# Fitting a minibinder to an Alteribacillus flavin reductase

The landmark of this site is a tyrosine, set in a stretch of loop with helices nearby. It belongs to our target, the FMN reductase/FAD reductase [NAD(P)H] from Alteribacillus, and a 64-residue minibinder faces it with two helices. All structures and binding effects described here are computed, not measured.

Target sequence: MKIIGLSGTIIGSKTSVAIQHILEEVKKADTSVETECIDLREYSIEFCDGREAHHYNADTRKVIEKMSYADVYIIGTPIFNASMSGALKNTLDLIPPSVFHKKVMGFVATGGSSEHYFVIENQLKTIAGYYQAYVTTNNMLIHRNSFGDNNKIIDKKTAEKMTALADELVLMGKNLTKITSP

Starting binder: HDDPEDNKKLLEIIQRQLEQARQNSGSGISLILTRQQVQRIIRVLIEQGASPEFIQKIRDLLNS

Co-folded model of the target and the binder:
Amino acid sequence: MKIIGLSGTIIGSKTSVAIQHILEEVKKADTSVETECIDLREYSIEFCDGREAHHYNADTRKVIEKMSYADVYIIGTPIFNASMSGALKNTLDLIPPSVFHKKVMGFVATGGSSEHYFVIENQLKTIAGYYQAYVTTNNMLIHRNSFGDNNKIIDKKTAEKMTALADELVLMGKNLTKITSP
Amino acid sequence: HDDPEDNKKLLEIIQRQLEQARQNSGSGISLILTRQQVQRIIRVLIEQGASPEFIQKIRDLLNS
Repeated sequence: MKIIGLSGTIIGSKTSVAIQHILEEVKKADTSVETECIDLREYSIEFCDGREAHHYNADTRKVIEKMSYADVYIIGTPIFNASMSGALKNTLDLIPPSVFHKKVMGFVATGGSSEHYFVIENQLKTIAGYYQAYVTTNNMLIHRNSFGDNNKIIDKKTAEKMTALADELVLMGKNLTKITSP
Repeated sequence: HDDPEDNKKLLEIIQRQLEQARQNSGSGISLILTRQQVQRIIRVLIEQGASPEFIQKIRDLLNS
């Protein structure tokens, strides 16, 4: 089983730190799970303009290809103007919706206001519903104050929620994405 | 083939998903999406050969 973390911003490091922490907890929950972090800061992703995947640059094609091989996704985004980042939305626009069909999706948002959890409930879960993906229940908003020096997670309650989300990703992936062999 | 411990944990997650959806902001769109997801979970578990007893437990949560 393969779990991909997508750090959905080109600004700052908090989202990537959160994704990496959750992927470490996934490995603790099940050492057989293959994990990969895709950090949009490392790729020159083109703006979606309706072309087929093979027409985009190498970085754009690589991200689309990597995303197609996962069974489970943990998607991270800062909250920009009461929504996901433009970088995340553009990346999702580039990926064929069928990639996410019957896959497990979890979400982590980084932001400053507890009311920003509605982005997860009203926008991210709605997009996942369009995909017919299986959305986790332990999705979370991480306040900027939960990060300490070097953006390390310093809040024990936040770390416990991240462990619960990781455990759910593994459990849902194992039980909902497996294919019966002919 | 069912893992009884995984089945127990999966039921707890589904129950929590439905409870959260019922409590969220008047429950309209969130409850609709969550119920549709649970129905899709039922379908995929049936395709994987889950026991009728386990499927009925999930249906009971959906209808509670």

Residues numbered up to 64 are the binder's, and those above 100, including that tyrosine, Tyr134, are the target's. Each round modifies the best design so far and is judged against it.

## Round 1: Leu33Gln/Gln37Met/Ile41Met

These swaps all lie on the second helix. Leu33 grazes Lys125 and Thr126, Gln37 packs against Tyr134 and hydrogen-bonds to the Val135 backbone, and Ile41 rests on Tyr134 and Leu176.

Predicted affinity improves, and all three swaps are carried forward. Met37 covers Tyr134 and Val135, Met41 keeps the isoleucine's partners, and Gln33 brushes Thr126 and Gly129. Elsewhere, Ile13 reaches Met172, while Ser30 loses its hydrogen bond to Glu121. Flexible methionines plausibly mould well to this hydrophobic patch, though no swap can be credited alone.

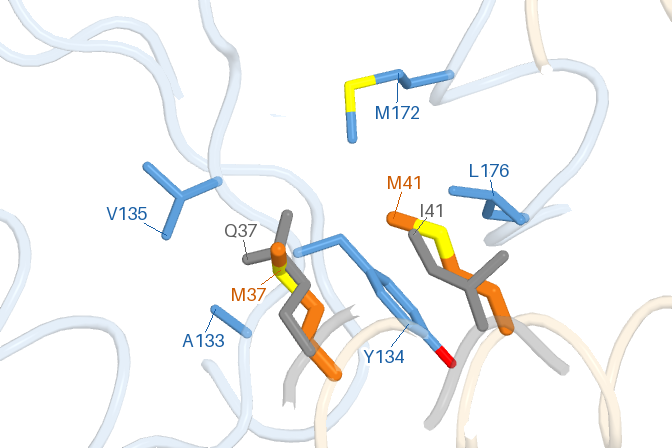
Gln37Met and Ile41Met beside Tyr134, Val135 and Leu176, with old side chains gray, new ones orange and target residues blue. In every panel, a dashed line is a polar contact in that particular model; a bond that most other predictions lack is treated as absent in the text.

## Round 2: Lys9Tyr/Ile13Asn/Arg40Ile/Gln48Leu

On the first helix, Lys9 lies against Leu171, and Ile13 against Glu168 and Met172. On the second, Arg40 packs against Gln132 and Tyr134 and hydrogen-bonds to the Ala133 backbone, while Gln48 skims Asn175, Leu176 and Lys178.

The result for predicted binding is a large loss. The variant cannot be placed reliably, so there are no new contacts to read. Giving up both Ile13's hydrophobic surface and Arg40's hydrogen bond is a plausible cause.

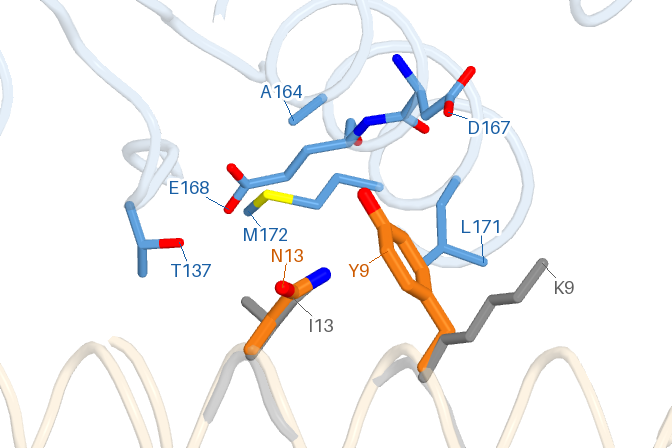
Ile13Asn and Lys9Tyr near Glu168, Leu171 and Met172, with the variant overlaid on the earlier pose.

## Round 3: Gln33Tyr/Met37Trp/Met41Tyr/Val44Tyr

Four aromatics go onto the second helix. They replace Gln33, lightly touching Thr126 and Gly129, and Met37, Met41 and Val44, which together cover Tyr134, Val135 and Leu176.

The variant is predicted to be strongly affinity-lowering, and no convincing complex emerges. I suspect that so many rigid rings cannot fit together where the helix already lies close to the target.

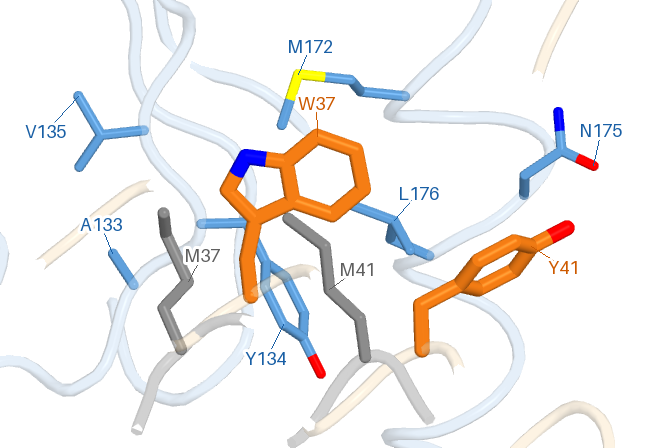
Met41Tyr and Met37Trp with Tyr134, Val135 and Leu176.

## Round 4: Asp6Val/Gln20Asn/Gln33Leu/Arg40His

Asp6 touches Leu171 and hydrogen-bonds to Asn175. Gln20 and Arg40 bond to the backbone at Thr137 and Ala133 respectively, and Gln33 makes its glancing contact.

Computed affinity falls sharply. Val6 still meets Leu171, Leu33 packs against Gly129 and His40 against Tyr134, but Asn20 has no stable partner. The hydrogen bonds from positions 6, 20 and 40 are all gone, probably because valine cannot form one and asparagine and histidine fall short.

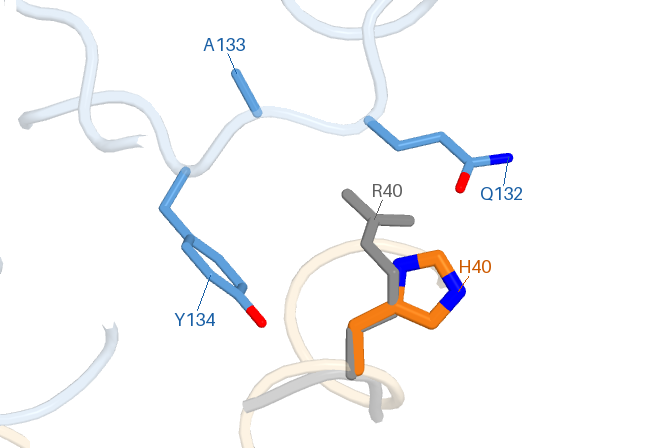
Arg40His next to Gln132, Ala133 and Tyr134.

## Round 5: Lys9Leu/Ile13Lys/Val44Ile

Lys9 and Ile13 lie along the target helix bearing Glu168, Leu171 and Met172, and Val44 sits on Leu176.

Modelled binding comes out far below the best design so far, with no dependable pose. A lysine near Glu168 looks attractive on paper, but it may be a poor substitute for isoleucine against Met172. The other two swaps could also contribute.

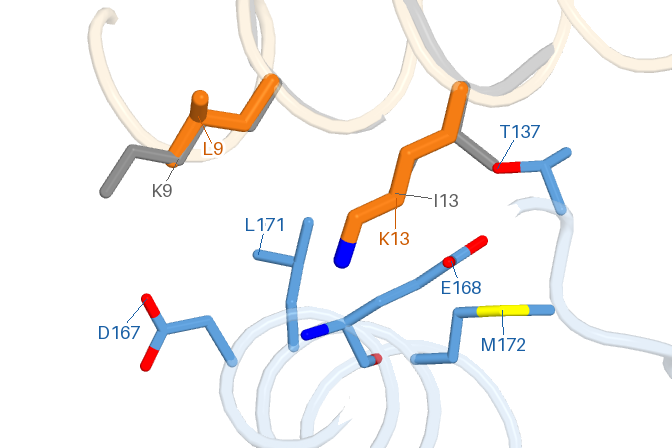
Ile13Lys and Lys9Leu overlaid on the earlier pose, near Glu168, Leu171 and Met172.

## Round 6: Asp6Phe/Arg16Thr/Met37Ile

Asp6 hydrogen-bonds to Asn175, Arg16 lies over Thr137 and bonds to both it and Asn138, and Met37 covers Tyr134 and Val135.

This combination is predicted to weaken binding greatly, and its position on the target is uncertain. Phenylalanine cannot replace the aspartate's hydrogen bond, and threonine probably lacks the arginine's reach.

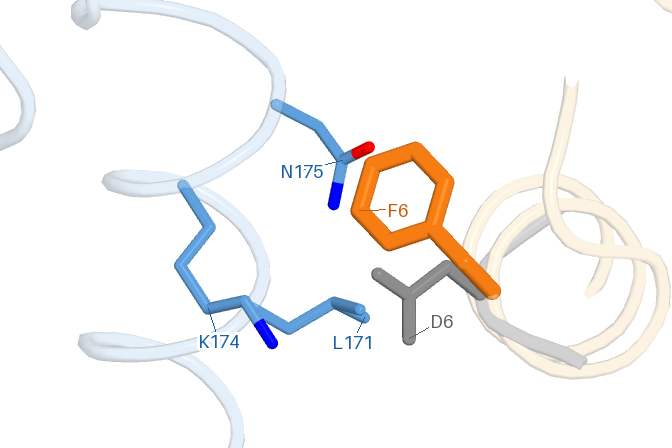
Asp6Phe beside Leu171, Lys174 and Asn175, superimposed on the earlier pose.

## Round 7: Gln33Arg/Arg40Leu/Gln48Asn

Gln33 and Gln48 touch the target only lightly, whereas Arg40 has its packing and its bond to the Ala133 backbone.

Predicted affinity is reduced, yet the new contacts look appealing. Arg33 forms a salt bridge with Glu121, Asn48 bonds to the backbone of Asn175, Thr177 and Ile179, and Leu40 keeps the packing and bonds to Tyr134 through its own backbone. Missing are the Ala133 bond and one from Asn24 to Glu121. The contacts don't settle the cause, but exposed polar pairs often gain little over bonding to water.

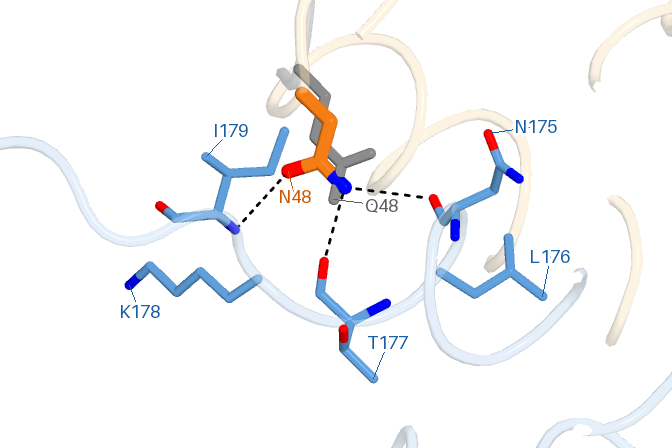
Gln48Asn alongside the target stretch from Asn175 to Ile179.

## Round 8: Asp6Pro/Arg16Asn/Arg40Ala

These swaps replace the side chains that hydrogen-bond to Asn175, to Thr137 and Asn138, and to Ala133.

The predicted result is a loss relative to the best design so far. The new residues only graze the target, and the binder shifts. Lys9 finds a salt bridge with Asp167, but Met37 leaves Val135, Met41 leaves Tyr134 and Leu45 leaves Leu176. The original polar residues may therefore help hold the hydrophobic ones in register.

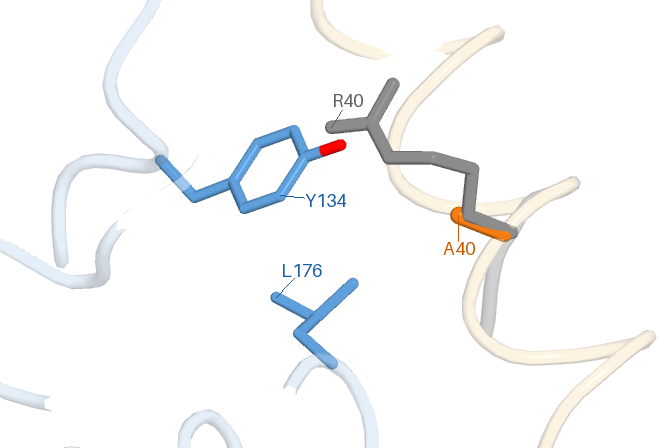
Arg40Ala near Tyr134 and Leu176, with the old binder laid onto the new pose.

## Round 9: Glu47Lys

This swap reverses the charge of Glu47, a second-helix residue with no lasting target contact.

The variant is predicted to be roughly affinity-preserving and is not kept. Lys47 finds no partner either, which probably explains the indifference. Asn24's bond to Glu121 disappears too, at no evident cost.

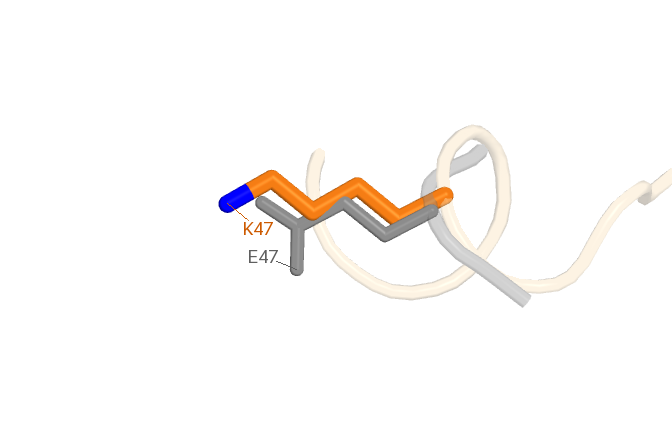
Glu47Lys, with no target residue close enough to draw.

## Round 10: Asp6Met/Arg16Leu/Met37Tyr

Asp6 and Arg16 supply hydrogen bonds to Asn175 and the Thr137 loop, while Met37 lies against Tyr134 and Val135.

Expected affinity drops steeply, and the binder has no well-defined placement. The same positions changed in round 6, with a similar result. Both variants remove polar groups and exchange a flexible methionine for something stiffer, so those effects cannot be separated.

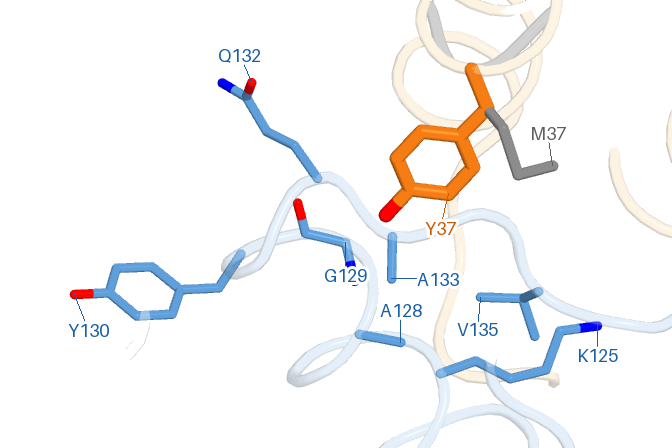
Met37Tyr on the earlier pose, near Gly129, Ala133 and Val135.

## Round 11: Gln33Leu/Arg40Tyr/Met41Phe/Val44Leu

Gln33 skims Thr126 and Gly129, Arg40 and Met41 share Tyr134, and Met41 and Val44 share Leu176.

Computed binding suffers a large loss, leaving no trustworthy structure of the complex. Neighbouring rings at 40 and 41 may crowd Tyr134, and once again the arginine is gone.

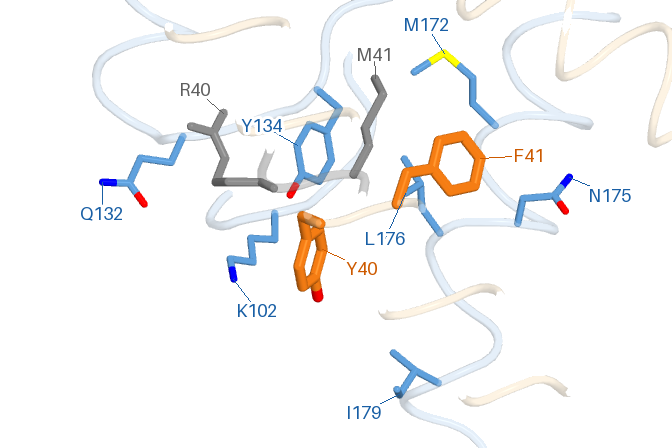
Arg40Tyr and Met41Phe around Gln132, Tyr134 and Leu176.

## Round 12: Ile13His/Arg16His/Gln33His/Val44Leu

Histidines replace Ile13 at Glu168 and Met172, Arg16 at Thr137 and Asn138, and Gln33 near Gly129. Val44, on Leu176, becomes leucine.

The prediction marks this variant as strongly affinity-lowering, with an unresolved binding mode. Histidine is more polar than isoleucine and shorter than arginine, so it may suit neither job on the first helix.

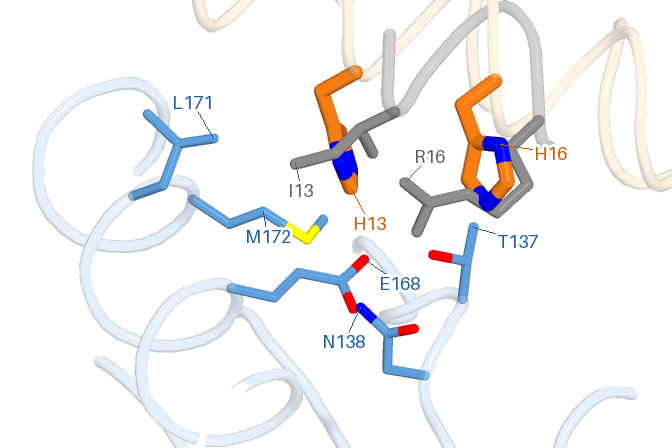
Ile13His and Arg16His near Thr137, Asn138, Glu168 and Met172, overlaid on the earlier pose.

## Round 13: Asp2Pro

Asp2 sits in the N-terminal tail and has no consistent contact with the target.

Predicted affinity is essentially unchanged, and the swap is set aside. Pro2 also stays clear of the target. Arg16 loses its bond to Asn138, which suggests that this bond is dispensable.

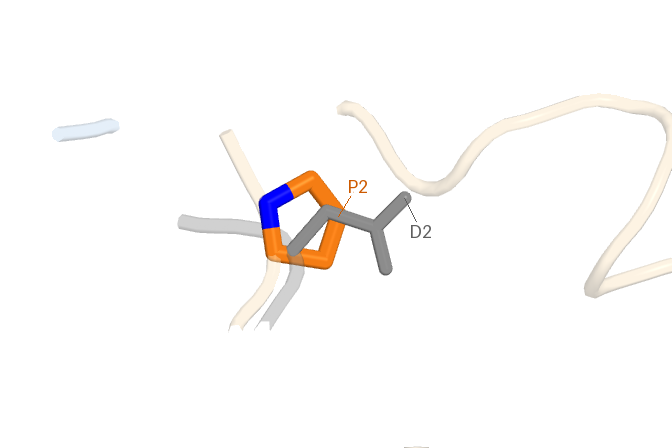
Asp2Pro, with no target residue within drawing range.

## Round 14: Gln17Asn/Val44His/Leu45Phe/Ser64Gln

Gln17, on the first helix, hydrogen-bonds to the Val135 backbone and packs against Thr137. Val44 and Leu45 both rest on Leu176, and the C-terminal Ser64 has no regular partner.

Modelled binding shows a gain, and all four swaps are kept. Asn17 preserves the glutamine's contacts, and Gln64 remains free. His44 stays on Leu176 and adds a bond to the Asn175 backbone, while Phe45 spreads over both residues. Elsewhere, Gln33 bonds to the Thr126 backbone and Asn24 switches to Asn122.

Histidine may suit this spot because it can both pack and bond near the end of a target helix, though its contribution is not isolated.

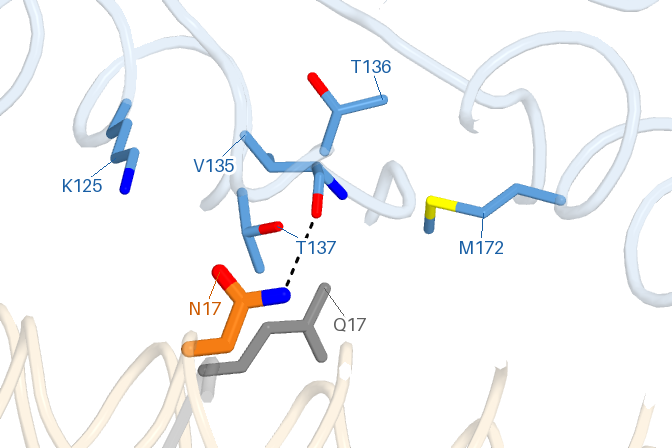
Gln17Asn beside Val135, Thr136 and Thr137.

## Round 15: Ser30Leu

Ser30, early in the second helix, currently makes no stable contact with the target.

The swap is predicted to be affinity-enhancing and is carried forward. Leu30 packs against Lys125, and farther away Asp6 picks up a salt bridge with Lys174. Here the gain belongs to a single swap. Leucine probably covers the hydrocarbon stem of the lysine, and it also favors a helix more than serine does.

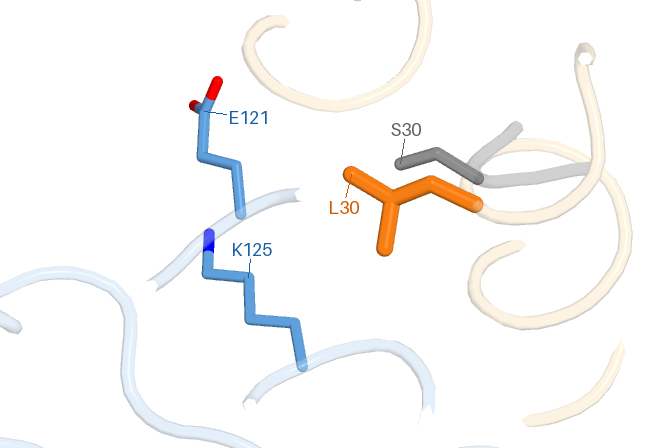
Ser30Leu near Glu121 and Lys125.

## Round 16: His1Gly/Asp2Pro/Asn24Ala

His1 and Asp2 make no lasting contact. Asn24, in the loop between the binder's helices, now hydrogen-bonds to Glu121 and Asn122.

Computed affinity improves, and these swaps are retained. Gly1 stays free, Pro2 brushes Asn175, Ala24 only grazes Glu121, and Gln20 gains packing against Thr137. Asp2Pro alone was neutral earlier, which points tentatively to the other swaps or the combination. The contacts offer no clear explanation, but Asn24's hydrogen bonds appear expendable.

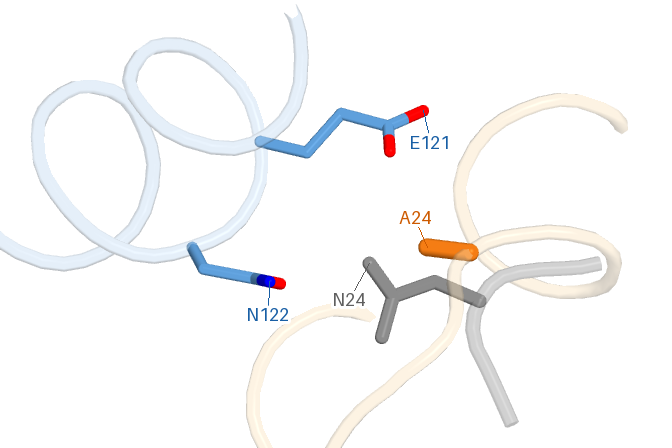
Asn24Ala next to Glu121 and Asn122.

## What this target wants

The best design overall combines the swaps of rounds 1, 14, 15 and 16. It is predicted to bind far better than the start, with a confidently modelled interface.

Final binder: GPDPEDNKKLLEIIQRNLEQARQASGSGILLIQTRQMVQRMIRHFIEQGASPEFIQKIRDLLNQ

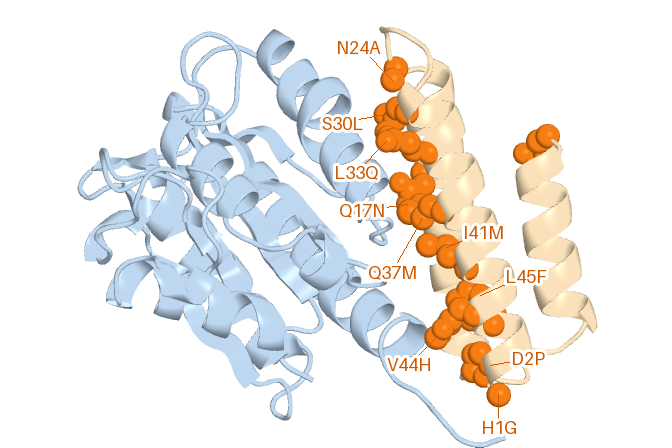
The whole final complex, with the target pale blue, the binder pale orange and side chains that differ from the start as orange spheres.

The predictions favor a hydrophobic centre over Tyr134, Val135 and Leu176, with flexible methionines at binder positions 37 and 41. Beside them, His44 and Phe45 cover Asn175 and Leu176. Ile13 supplies nonpolar packing against Glu168 and Met172, Lys9 lies on Leu171, Leu10 on Asn175, and Leu30 on Lys125.

Around that packing, they favor polar side chains of the right reach, many of them bonding to target backbone. Arg40 bonds to Ala133, Asn17 to Val135, Arg16 and Gln20 to Thr137, Gln33 to Thr126, Asp6 to Asn175 and Gln48 to Thr180.

The changes to avoid, on these predictions, are aromatics at 37 or 41, polar residues at 13, and replacements for Asp6, Arg16 or Arg40. All appeared only in variants with several swaps, so individual blame is uncertain. The charge at 47 seems to matter little, and extra hydrogen bonds or salt bridges do not by themselves ensure better predicted binding.